# A nanobody against a STAS/SEC14 domain protein

Our starting design was a nanobody that lay across a helical face of a STAS/SEC14 domain-containing protein from Nitriliruptor sp. Every structure and outcome here came from computer prediction; none was measured at the bench.

The target: MEGTSMMRRLEKSHDKVIGYSLSGEVTDDEYTQLASELRDEIAKHDAIRVLFRLSDLKLSSFFTALDERLSFLRENRDDVERVAVVTDDTATQLLSKAAQAGPVELQTFSSDDESKAWAWLE

The starting nanobody: QVQLQESGGGLVQAGSSLRLACAATGSISSLASLGWYRQAPGKQRGMVAIILGRTYAVYADSVKGRFTISRDNAKNTVYLQMNSLKPEDTATYYCHAVKLIESPYTNDVEQYWGQGTQVTVSS

Numbering is sequential along each chain and follows no antibody scheme.

In CDR1, Ala32 rested on the target's Phe63 and Leu95. CDR2 covered target residues Leu70, Arg74, Ala98, Ala99 and Ala101 to Pro103, with its Thr55 hydrogen-bonded to Asp67. CDR3 lay over the target's Leu59, Ser60, Phe63, Ala91 and Leu94, and its Asn107 bonded to the backbone of Leu57 and Leu59. This design was our first running best.

## CDR2 and the Asp67 helix

We began with G53Y, at a binder glycine that only grazed the target's Asp67. Predicted binding was reduced. The model could not place the variant confidently, perhaps because this arrangement had no room for a ring there.

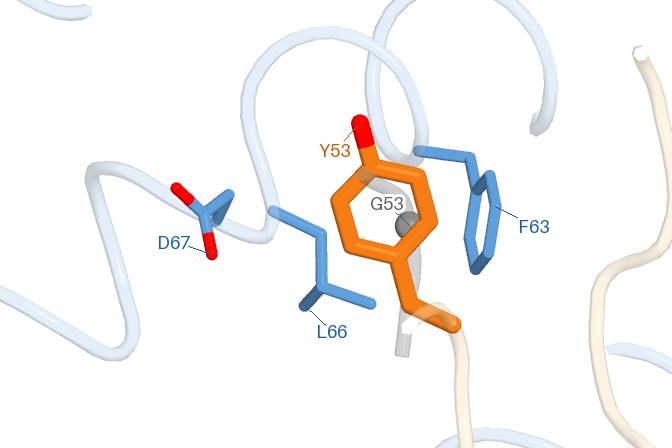
G53Y near target Phe63, Leu66 and Asp67, with the old side chain in gray, the new in orange and the target's residues in blue. Dashes in these pictures mark polar contacts in a single prediction; the text counts only contacts that most of the models share.

Next came Y56W, replacing a tyrosine that lay against the target's Leu70, Arg74 and Pro103. It underperformed in silico. No reliable pose emerged, so we could only guess that the larger ring fitted poorly.

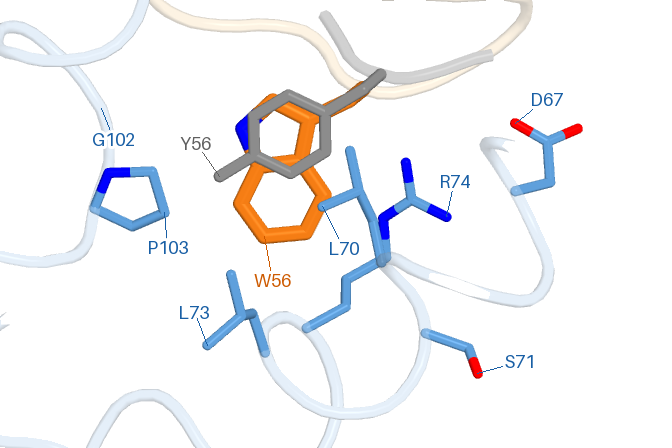
Y56W with target Asp67, Leu70, Arg74 and Pro103.

G53Y/L100V paired the edit beside the target's Asp67 with one in CDR3, where Leu100 had touched target Leu59, Ser60 and Phe63. Predicted affinity fell. The pose was again uncertain, so shortening the leucine was evidently not enough to accommodate Tyr53.

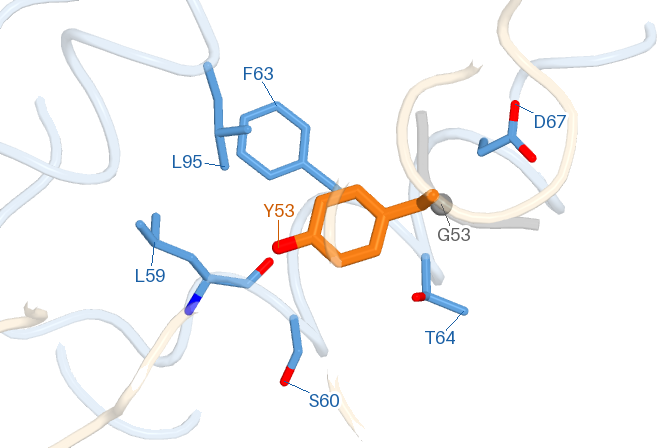
G53Y with target Leu59, Ser60, Phe63, Asp67 and Leu95.

Y56H returned to the tyrosine on the target's Leu70, Arg74 and Pro103. This variant was inferior by the score and had no dependable pose. Histidine, like tryptophan, apparently could not reproduce the tyrosine's fit.

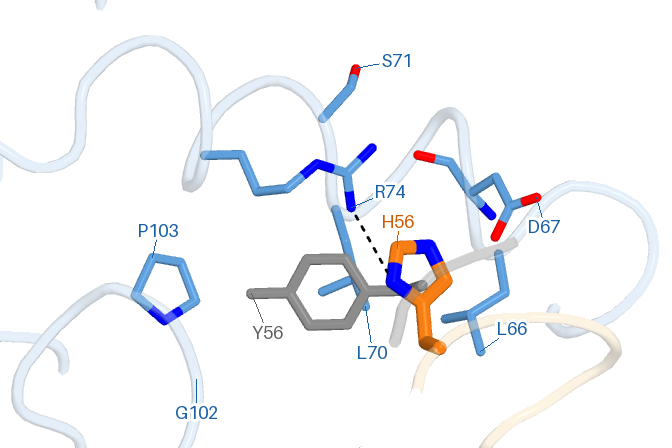
Y56H with target Asp67, Leu70, Arg74 and Pro103.

G53Y/Y56N/L100V changed all three positions together: the glycine near the target's Asp67, the tyrosine on Leu70, Arg74 and Pro103, and the leucine on Leu59, Ser60 and Phe63. Predicted binding was improved, and this became the running best.

The nanobody had shifted. Tyr53 now covered the target's Leu59, Ser60, Phe63 and Leu95, largely the patch Leu100 had left, while Val100 moved onto Ala91. Asn56 hydrogen-bonded to the target's Asp67 through both backbone and side chain, and Thr55 packed against that aspartate. Asn107 traded its old partners for target Asp89, Val109 gained Thr90, and Ala32 let go of Phe63.

Because G53Y/L100V had underperformed, Y56N made the difference in this combination, though it was never tried alone. An amide is a good hydrogen-bond donor for a carboxylate, and it probably anchored a pose in which Tyr53 could reach the hydrophobic patch.

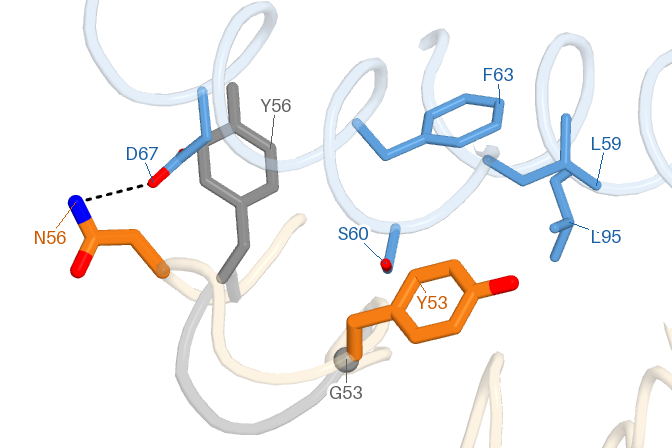
Y56N and G53Y with target Leu59, Ser60, Phe63, Asp67 and Leu95, the old binder laid onto the new pose.

## The flank and the hydrophobic center

V58L lengthened a binder valine that sat on the target's Ala101. Predicted binding was unchanged, or nearly so, and the edit was not kept. Leu58 reached target Arg74 and Ala99 while the binder's Met47 picked up Ala101, apparently an even exchange.

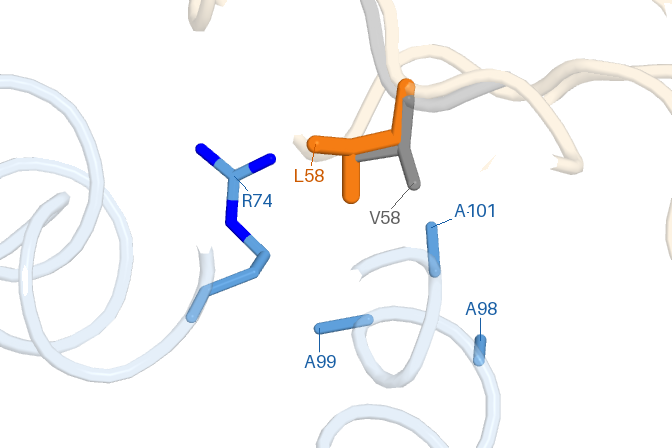
V58L with target Arg74, Ala98, Ala99 and Ala101.

Next door, Y59F took the hydroxyl from a binder tyrosine that just brushed the target's Ala101. The edit was predicted to impair binding. Phe59 made no consistent contact with the target, and the contacts did not explain the loss.

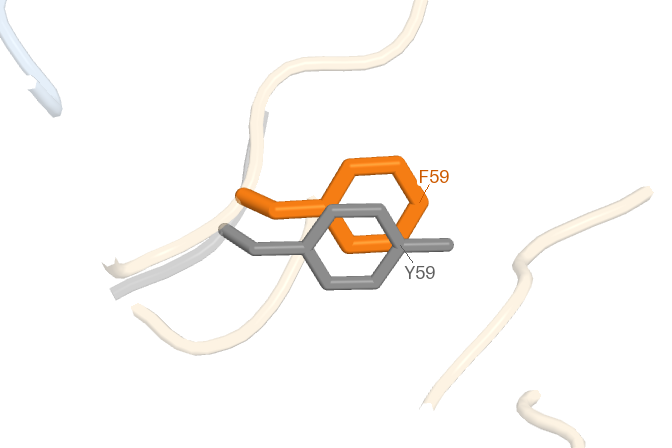
Y59F, with no target residue close enough to be drawn.

In L52D/T55V/P104W, the leucine had rested on the target's Ala99, the threonine on Asp67, and the proline had skimmed Asp56. Predicted affinity fell sharply, and no convincing pose remained. Putting a charge against a nonpolar surface may have been costly, but so might losing the hydroxyl or replacing the proline; we could not separate them.

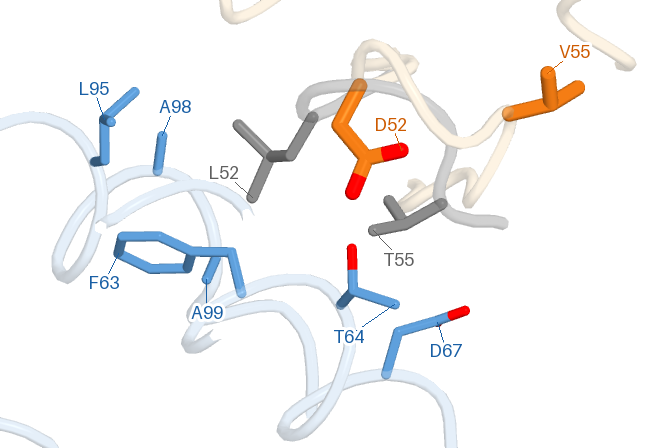
L52D and T55V with target Phe63, Asp67, Leu95 and Ala99, the variant laid onto the earlier design's pose.

A32R altered the CDR1 alanine lying on the target's Leu95. The variant was far inferior by the score. It could not be placed with confidence, plausibly because a long, charged side chain did not fit where a methyl group had met a leucine.

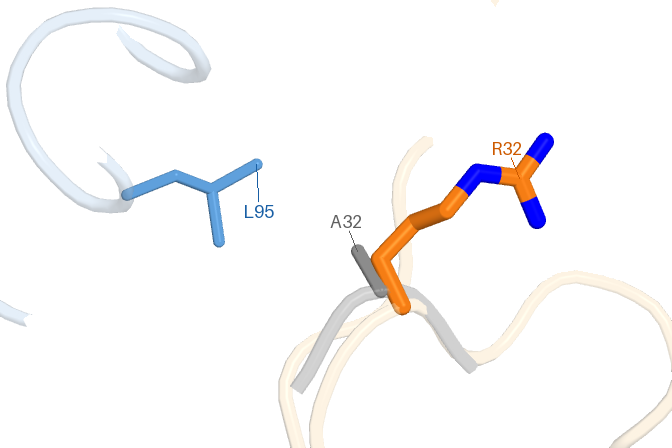
A32R with target Leu95, the variant laid onto the earlier design's pose.

In CDR3, E102L replaced a glutamate in light contact with the target's Lys58, Leu59 and Ser60. Predicted binding was greatly reduced, with no trustworthy pose. Such faint contacts hardly explained that, although the glutamate may have been attracted to Lys58 or helped shape its own loop.

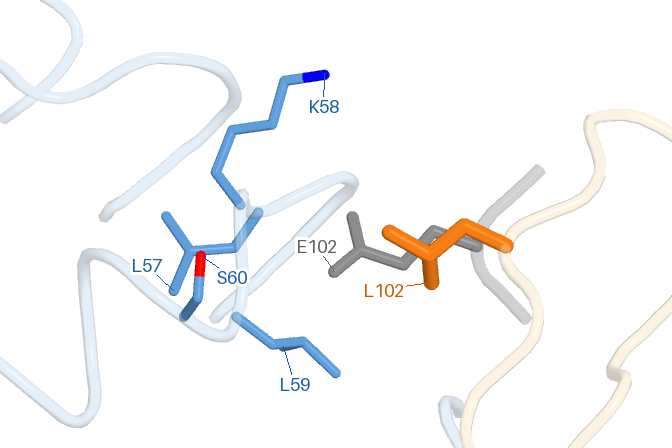
E102L with target Leu57, Lys58, Leu59 and Ser60, the variant laid onto the earlier design's pose.

L52N was a single edit of the leucine on the target's Ala99. It underperformed badly in silico, and the model settled on no clear pose. Asparagine is close to leucine in size, which suggested that this position needed nonpolar character.

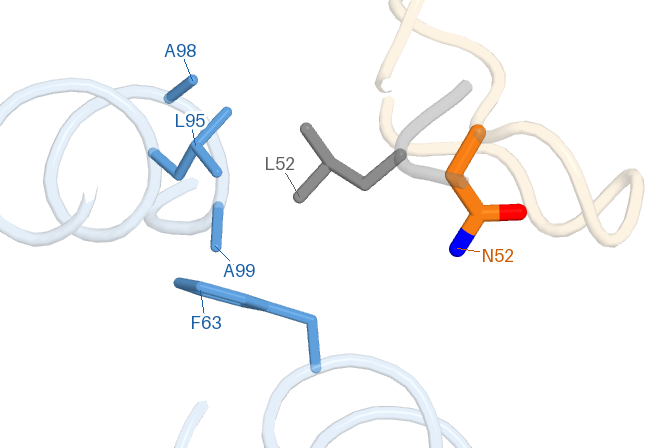
L52N with target Phe63, Leu95, Ala98 and Ala99, the variant laid onto the earlier design's pose.

## Around Asp89, Leu94 and Leu95

V98W enlarged a CDR3 valine that touched the target's Leu94. Predicted affinity fell. The tryptophan spread over target Ala91, Leu94 and Leu95, but the pose moved. The binder's Leu52 gained Leu66 and Leu95, and Asn56 also met Leu66, while Ala32, Ile50 and Leu52 lost Leu95, Ala98 and Ala99, respectively. The ring seemed to win its contacts by dislodging better ones.

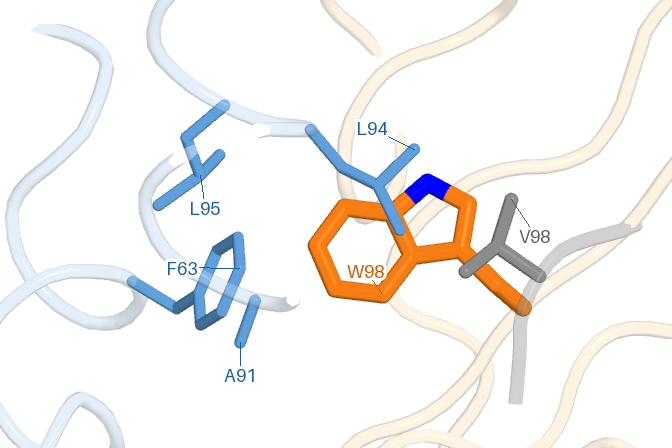
V98W with target Phe63, Ala91, Leu94 and Leu95.

T55K/T106K/N107Y involved the threonine on the target's Asp67, another just touching Asp89, and the asparagine hydrogen-bonded to Asp89. Together they were predicted to impair binding severely, and the pose became unreliable. Lysines near aspartates might look attractive, but short polar side chains may have suited these spaces better. No single edit could be blamed.

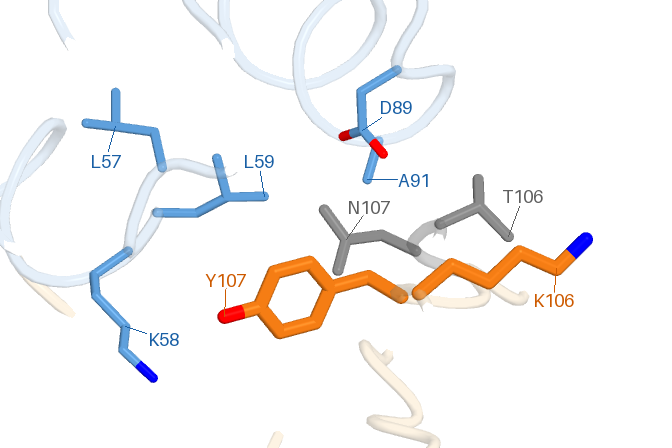
N107Y and T106K with target Lys58, Leu59, Asp89 and Ala91, the variant laid onto the earlier design's pose.

S33L/Q111E changed a CDR1 serine that grazed the target's Leu95 and a CDR3 glutamine lying on Leu94. This variant outperformed the running best in silico and replaced it. Leu33 now packed against Leu95, Glu111 kept the Leu94 contact, and the binder's Thr106 gained a hydrogen bond to Asp89. Leucine against leucine was an appealing explanation, but neither edit was tested separately.

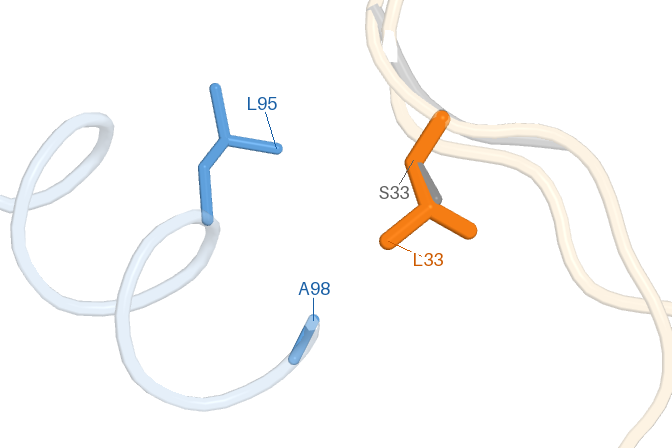
S33L with target Leu95 and Ala98.

## CDR2 against Phe63 and Ala99

Y53G/V58I removed the ring covering the target's Leu59, Ser60, Phe63 and Leu95, and extended the valine on Ala101. Predicted binding was reduced. Gly53 only skimmed target Leu66 and Asp67, while Ile58 touched Ala101 and Gly102. The nanobody slid toward its starting contacts, with Ala32 back on Phe63 and Leu52 on Leu70 and Ala98, and Asn56 lost its backbone bond to Asp67. That suggested Tyr53 had been holding the newer pose, although V58I could have contributed.

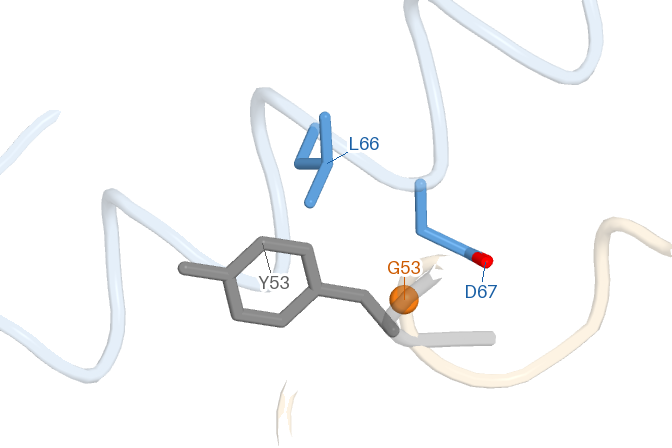
Y53G with target Leu66 and Asp67, the old binder laid onto the new pose.

L52Y replaced the leucine that by now touched both Phe63 and Ala99 on the target. Predicted affinity dropped steeply, and no firm pose was found. Taken with L52N, this pointed to a snug hydrophobic site that tolerated neither polarity nor a bulky ring.

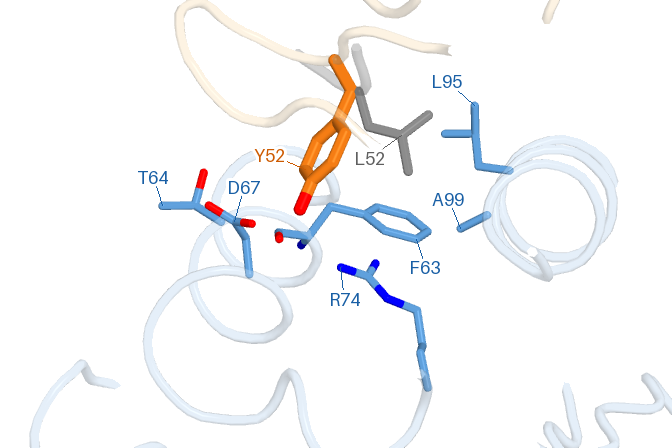
L52Y with target Phe63, Asp67, Leu95 and Ala99, the variant laid onto the earlier design's pose.

V58W put a large ring in place of the valine on the target's Ala101. By the score, it was inferior. Trp58 reached target Arg74 and Ala99, but the binder's Asn56 no longer packed on Asp67, so the bulk may have disturbed that neighboring anchor.

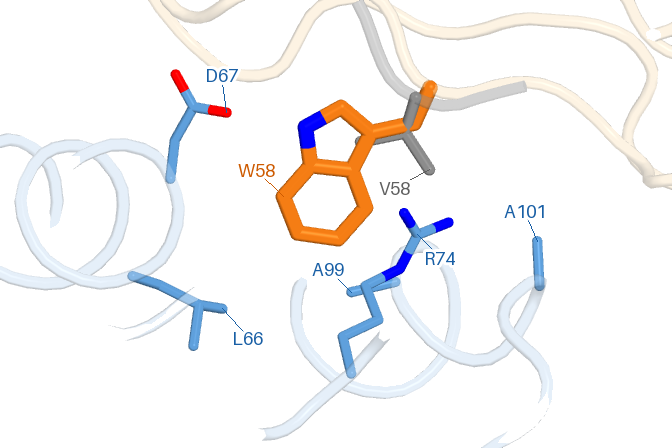
V58W with target Asp67, Arg74, Ala99 and Ala101.

V58L revisited the same valine on the target's Ala101, this time with Leu33 and Glu111 present. Predicted binding was improved, and the edit was kept. Leu58 settled on target Ala99, although Thr106 lost its bond to Asp89. Leucine probably offered reach without tryptophan's bulk, but the contacts did not reveal why it helped now and had been neutral earlier.

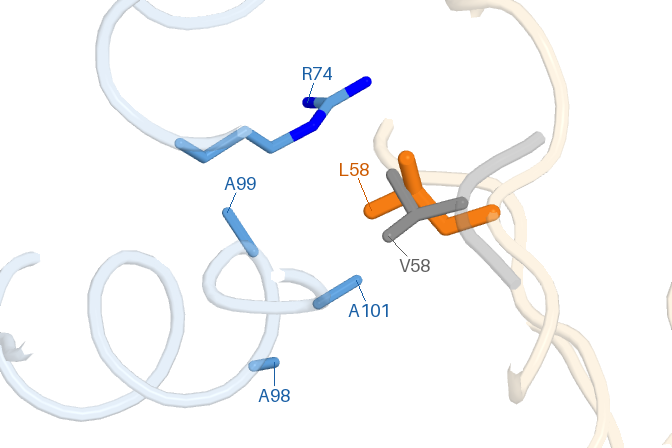
V58L with target Arg74, Ala98, Ala99 and Ala101.

## What this surface asks of a binder

The best design overall carried S33L/G53Y/Y56N/V58L/L100V/Q111E. Its predicted binding was far better than the starting design's, and its interface was modelled with confidence.

Its sequence: QVQLQESGGGLVQAGSSLRLACAATGSISSLALLGWYRQAPGKQRGMVAIILYRTNALYADSVKGRFTISRDNAKNTVYLQMNSLKPEDTATYYCHAVKVIESPYTNDVEEYWGQGTQVTVSS

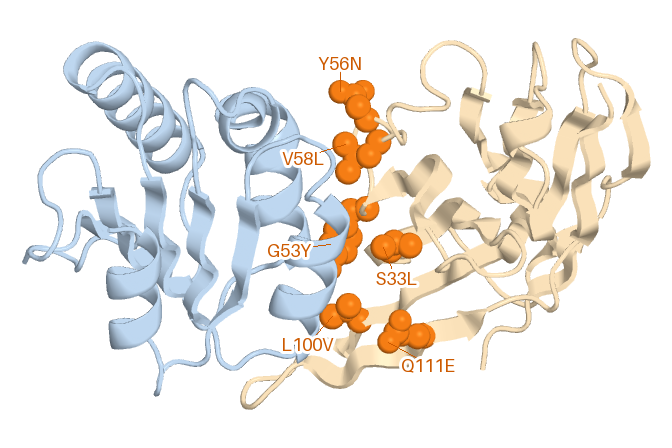
The whole final complex, with the target in pale blue, the binder in pale orange and the side chains that differ from the start as orange spheres.

The predictions favored a hydrophobic center held between polar anchors. At the center, the binder's Tyr53 covered the target's Leu59, Ser60, Phe63 and Leu95, an aromatic that paid off only in company with Asn56 and Val100. Around it, the target wanted aliphatic side chains: Ala32 and Leu33 on its Leu95, Ile50 on Ala98, Leu52 on Phe63 and Ala99, Leu58 on Ala99, and valines 98, 100 and 109 along Thr90, Ala91 and Leu94, with Glu111 alongside.

For the anchors, the predictions favored short, neutral hydrogen-bonding side chains: the binder's Asn56, with Thr55 beside it, at the target's Asp67, and Asn107 at Asp89. They also favored keeping the binder's Tyr59 and Glu102, despite their faint contacts. They disfavored arginine at binder position 32, polar residues at 52, and large rings at 52, 58 or 98, where added contact could come at the expense of the surrounding fit.